The starting design is a helical minibinder of 81 residues, set against the target GH21807.

Target sequence: MNSLKTATLRFANLASSATGALGKRDFTRSLWHMTKTPADAVGDHVTVLNVHKPSINCTCGCNVHTKGERELVEFLTEEILAERKVQKGKTVPTTLDGFSVKLTGSEVELSKQTDKEKVIISLNVNHTVDSEQEPEINPNADKPELGEMRSKPQFEVDIVKGNTTLSFTCSYLEGEAQEGEYNDVFSIDEMSIYEGEWNEKIYAVAGDVLDGYLYDLLMNLLEEKGISNEFAEKLSDLATAHEHISYIALLEKLSKFTGSK

Starting binder sequence: QKSLSEMSYRERIEYNKFYIAKVVLQRANGSYTEEQAQALYDRFQAAGLSLRQLSRMGNEFLDTGDFDAFMREVDRLHALR

Two binder helices make most of the interface. Helix 1 lies along an acidic target loop, where its Tyr19 and Val23 rest against target Ile137 and Leu146. Helix 3 meets the same loop and also reaches the target's helices, with Arg52 forming a salt bridge to target Glu243, and Arg56 to target Glu79 and Glu83.

All structures and outcomes here are computed by comparing predicted interfaces, and none is measured. Each round mutates the parent sequence, the best binder up to that point.

## Round 1: positions 53 and 59

On helix 3, Gln53, which hydrogen-bonds to target Glu79, goes to Lys, and Asn59, which rests on target Leu146, goes to Trp. The variant is predicted to bind far better and becomes the parent sequence.

Lys53 forms a salt bridge with Glu79, while Trp59 covers target Leu146 and Gly147 and hydrogen-bonds to the Gly147 backbone. Charge pairing and added buried surface could both help, but the pose also shifts, and neither mutation can be credited alone.

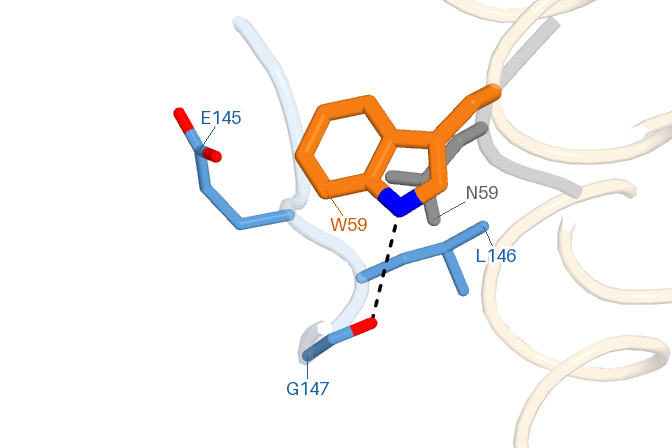
Asn59 to Trp beside target Glu145, Leu146 and Gly147, with the old side chain gray, the new one orange and target residues blue. Dashes in these pictures mark polar contacts in a single prediction; the discussion ignores those that don't recur across predictions.

## Round 2: positions 36, 55, 59 and 77

The mutations are Gln36 to Glu, Ser55 to Arg, Trp59 back to Asn, and Leu77 to Phe. Gln36 has no lasting target contact, Ser55 touches target Met149, Trp59 covers the loop, and Leu77 on helix 4 grazes target Phe75. The modelled interaction gets stronger, and all four are kept.

Arg55 lies along target Glu148 and Met149 and hydrogen-bonds to the Gly147 backbone, as Trp59 did. Phe77 settles against Phe75, Asn59 only brushes Leu146, and Glu36 stays free. Arginine may be taking over the tryptophan's role on the loop.

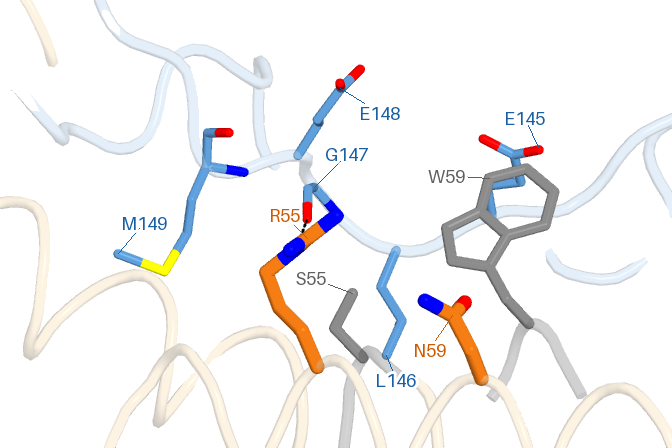
Ser55 to Arg and Trp59 to Asn, with target residues Glu145 through Met149.

## Round 3: positions 11 and 59

Glu11, on helix 1 and without a steady partner, becomes Asp, and Asn59, at the edge of target Leu146, becomes Leu. Predicted binding is essentially unchanged, so the parent sequence stays.

Leu59 leans on Leu146, and Asp11 remains free. A hydrophobic contact at 59 seems to add little in this setting.

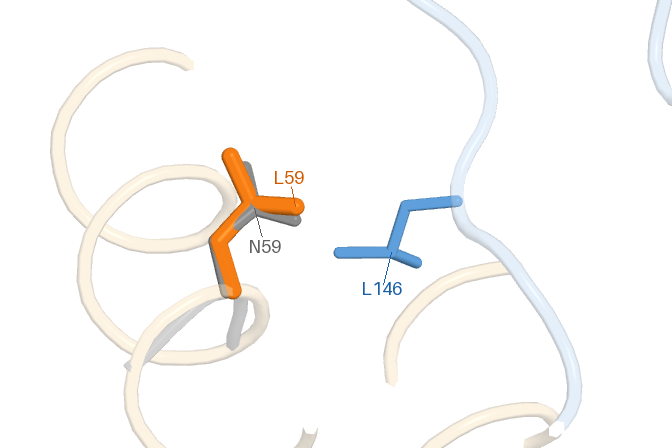
Asn59 to Leu near target Leu146, with the old binder laid onto the new pose.

## Round 4: positions 11 and 56

Glu11 goes to Met, and Arg56 to Lys. Arg56 pairs with target Glu79 and Glu83 and lies against target Ala82 and Val86. This pair is predicted to destabilize the complex severely and is dropped.

The model cannot place the variant with confidence. Lysine keeps the charge but lacks arginine's broad guanidinium group, which can engage two carboxylates at once. That is a plausible cause, although Met11 may contribute.

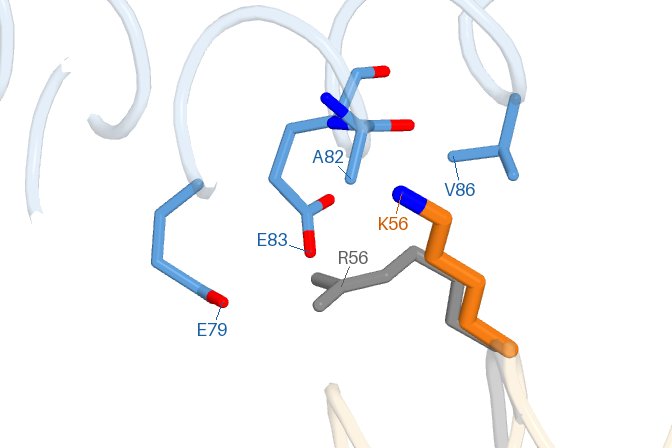
Arg56 to Lys, laid onto the earlier pose, with target Glu79, Ala82, Glu83 and Val86.

## Round 5: positions 14 and 55

Glu14, which has no regular target contact, changes to Arg. Arg55, lying along target Gly147 to Met149, changes to Glu. The result is a poorer predicted binder, and neither mutation is kept.

Arg14 finds no partner. Glu55 hydrogen-bonds to target Ser131 and Gln133 and still touches Met149, but loses the Gly147 bond. A negative charge probably suits this acidic loop poorly.

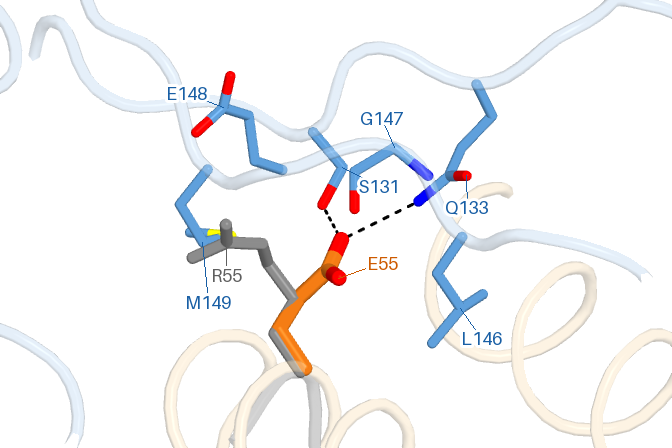
Arg55 to Glu near target Ser131, Gln133 and Leu146 through Met149, with the old binder laid onto the new pose.

## Round 6: positions 26 and 53

Gln26, on helix 1 against target Ile137, becomes Leu, and Lys53, paired with target Glu79, returns to Gln. The variant is predicted to bind better and is the new parent sequence.

Leu26 rests on target Pro144, a natural nonpolar partner, and Gln53 again hydrogen-bonds to Glu79. As the pose shifts, binder Arg12 gains a salt bridge to target Glu174 and binder Asn59 bonds to the Gly147 backbone. Both round 1 mutations are now undone, so neither appears indispensable.

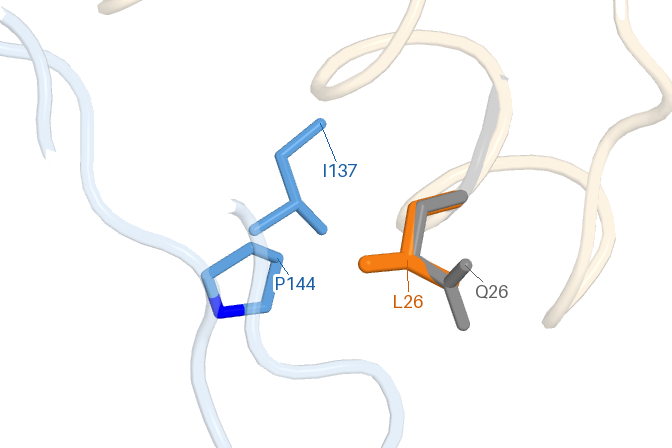
Gln26 to Leu near target Ile137 and Pro144, with the old binder laid onto the new pose.

## Round 7: positions 27 and 55

Arg27, without a stable contact, goes to Phe. Arg55, which now also forms a salt bridge with target Glu134, goes to Pro. The modelled interaction gets much weaker, and the parent sequence stands.

Phe27 touches target Asp142, Lys143 and Pro144. Pro55 still meets Gly147 and Glu148 but makes neither the salt bridge nor the backbone hydrogen bond. Proline also tends to disrupt helices, making it the likelier cause.

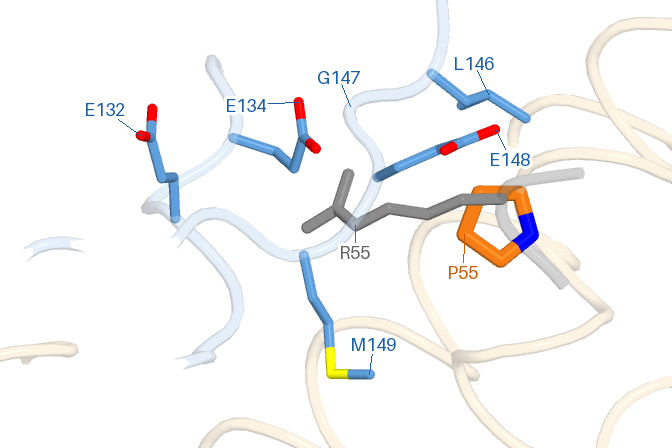
Arg55 to Pro, with target Glu132, Glu134 and Leu146 through Met149.

## Round 8: positions 10 and 14

Two helix 1 residues lacking steady contacts are mutated, Arg10 to Met and Glu14 to Trp. The design is predicted to bind about as well as before and is not carried forward.

Met10 grazes target Leu22, and Trp14 lies on target Ala15 and Ala18. These contacts fall outside the main site and apparently bring no net benefit.

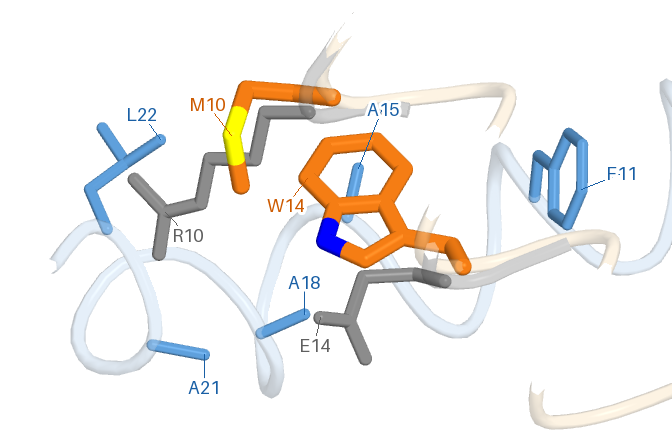
Arg10 to Met and Glu14 to Trp near target Phe11, Ala15, Ala18, Ala21 and Leu22, with the old binder laid onto the new pose.

## Round 9: positions 26 and 51

Leu26, on target Pro144, becomes Ile, and Leu51, on target Met149, becomes Met. Together they are predicted to stabilize the complex, and both enter the parent sequence.

Ile26 stays on Pro144, while Met51 lies against target Asp130. In the shifted pose, binder Arg55 gains a salt bridge to Asp130, and binder Tyr15 and Asn16 make new contacts with target Glu134. The gain may come from this reseating on the loop.

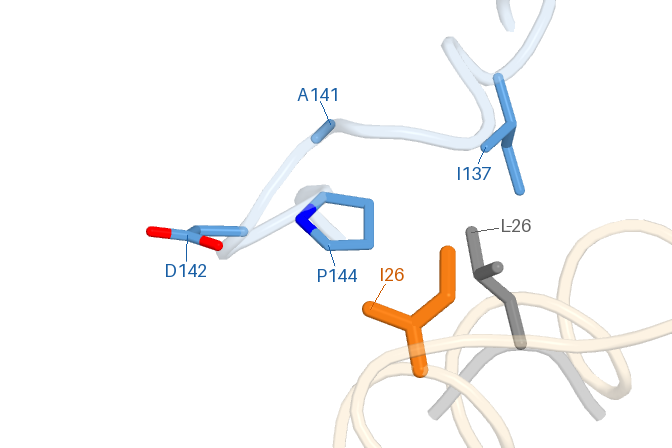
Leu26 to Ile, with target Ile137, Ala141, Asp142 and Pro144.

## Round 10: positions 58 and 77

Gly58, on helix 3 and just reaching target Leu146, goes to Val. Phe77, against target Phe75 and Glu79, goes to Asn. The variant is a much poorer predicted binder and is set aside.

Val58 contacts Leu146, but neighboring Asn59 loses its hold on the loop, and Asn77 has no steady partner. Crowding at 58, the lost aromatic contact, or both may be responsible.

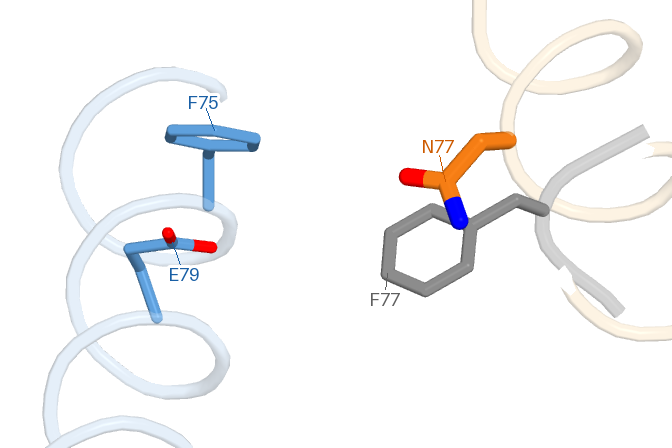
Phe77 to Asn, with target Phe75 and Glu79.

## Round 11: positions 16 and 52

Asn16, which hydrogen-bonds to the backbone of target Glu132 and Glu134, becomes Ser. Arg52, which pairs with target Glu243 and lies against Glu83, Met149 and Tyr247, becomes Leu. Predicted binding is far worse, so both are rejected.

Ser16 bonds only to Glu134, and Leu52 retains only Tyr247. The shorter side chains apparently cannot span the same partners, and leucine has no charge to offer Glu243.

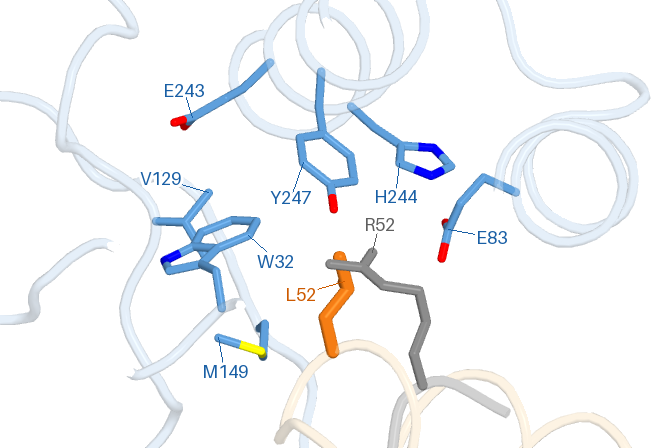
Arg52 to Leu, with target residues including Glu83, Met149, Glu243 and Tyr247.

## Round 12: positions 13, 16, 22 and 52

The mutations are Ile13 to Ala, Asn16 to Arg, Lys22 to Trp and Arg52 to Glu. The old residues contact target Asp130, the Glu132 and Glu134 backbone, Ile137, and the Glu243 site, respectively. The modelled interaction weakens sharply, and the parent sequence is retained.

No reliable pose emerges. Glu52 would face target Glu83 and Glu243, so repulsion is plausible, but four simultaneous changes leave the cause open.

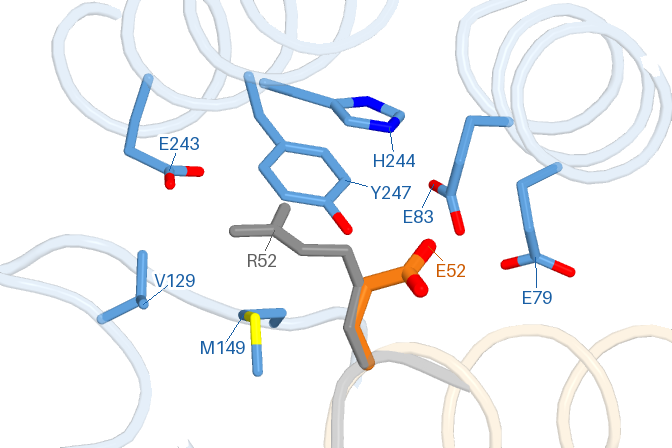
Arg52 to Glu, laid onto the earlier pose, with target residues including Glu79, Glu83, Glu243 and Tyr247.

## Round 13: positions 22 and 52

Lys22, resting on target Ile137, goes to Leu, and Arg52, paired with target Glu243, also goes to Leu. These mutations are predicted to destabilize the complex greatly and are discarded.

Again the placement is uncertain. Leu52 is shared with round 11, which points to the missing arginine without clearing Leu22.

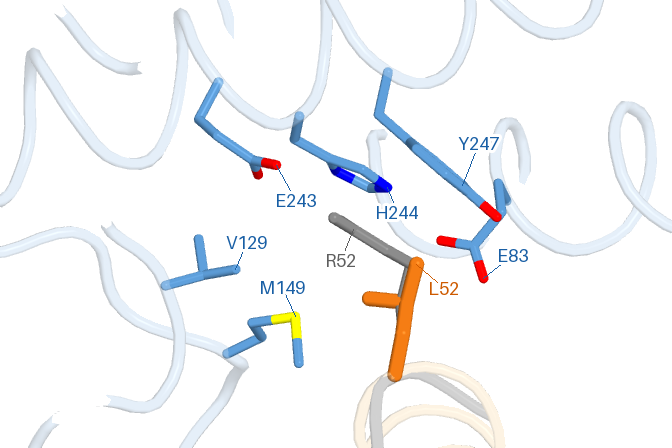
Arg52 to Leu, laid onto the earlier pose, with target residues including Glu83, Met149, Glu243 and Tyr247.

## Round 14: positions 58 and 62

Gly58, at the fringe of target Leu146, becomes Tyr, and Leu62, which rests on Leu146, becomes Ile. The variant is predicted to bind much worse and is not kept.

Tyr58 touches target Ile137, Glu145 and Leu146 and hydrogen-bonds to the Pro144 backbone, while Ile62 moves onto Lys143 and Pro144. Meanwhile, binder Tyr15 and Asn16 lose contacts with target Glu134. Bulk at 58 may displace the loop, costing more than its new contacts repay.

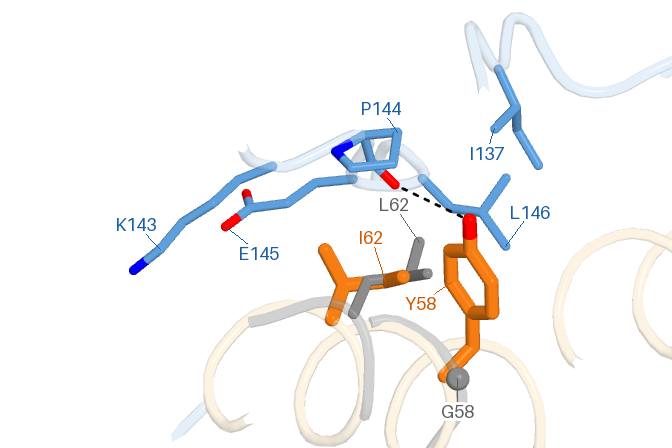
Gly58 to Tyr and Leu62 to Ile near target Ile137 and Lys143 through Leu146, with the old binder laid onto the new pose.

## Round 15: positions 51 and 52

Met51, against target Asp130, changes to Phe, and Arg52, paired with target Glu243, changes to Gln. This is a far poorer predicted binder, leaving the parent sequence in place.

The binder adopts a different pose, with Phe51 on target Tyr182 to Asp184 and Gln52 hydrogen-bonding to target Asp184 and Tyr215. Losing the arginine may remove an anchor for the original site, though Phe51 could also interfere.

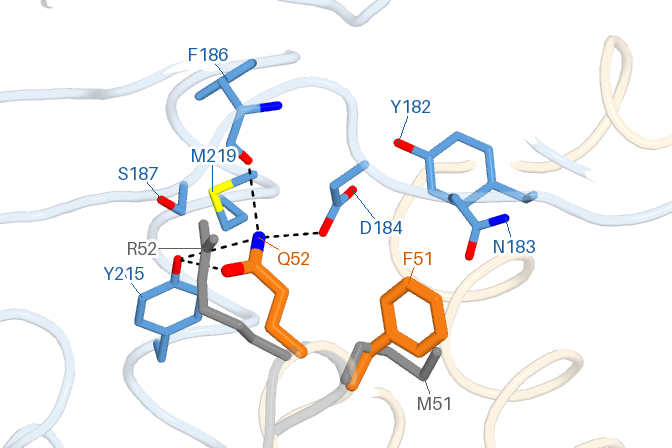
Arg52 to Gln and Met51 to Phe near target residues including Tyr182, Asp184 and Tyr215, with the old binder laid onto the new pose.

## The resulting design

The best design comes from round 9: QKSLSEMSYRERIEYNKFYIAKVVLIRANGSYTEEEAQALYDRFQAAGLSMRQLRRMGNEFLDTGDFDAFMREVDRFHALR

It is predicted to bind far better than the start, with a confidently modelled interface. Its net mutations are Gln26 to Ile, Gln36 to Glu, Leu51 to Met, Ser55 to Arg and Leu77 to Phe.

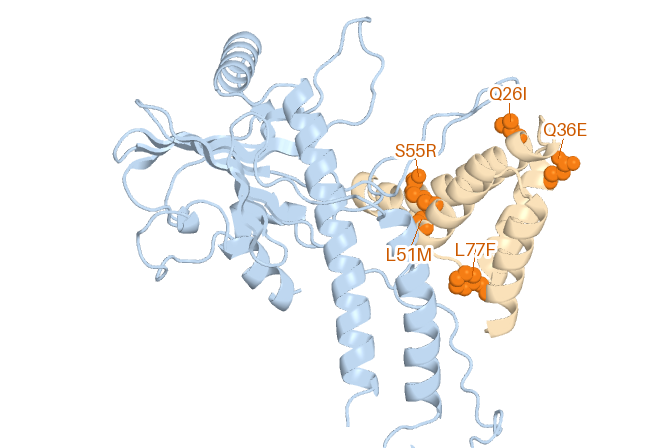
The final complex, with the target pale blue, the binder pale orange and side chains that differ from the start as orange spheres.

## What this target wants from a binder

Because mutations came in groups, preferences at single positions remain inferences. The predictions favor three arginines on helix 3: Arg52 for target Glu243 and Tyr247, Arg55 for target Asp130, Glu134 and the Gly147 backbone, and Arg56 for target Glu79 and Glu83. Every variant replacing one of them is predicted to bind worse.

Along the target loop, they favor binder Asn16 for backbone hydrogen bonds, Met51 against Asp130, and nonpolar surfaces such as Tyr19, Ile20, Val23, Ile26 and Leu62 against target Ile137, Pro144 and Leu146. Aromatic Phe77 suits target Phe75. Binder positions 53 and 59 appear tolerant, and changes at 10 and 14 show no benefit.

The predictions argue against acidic residues at binder positions 52 and 55, proline at 55, lysine in place of Arg56, and added bulk at Gly58.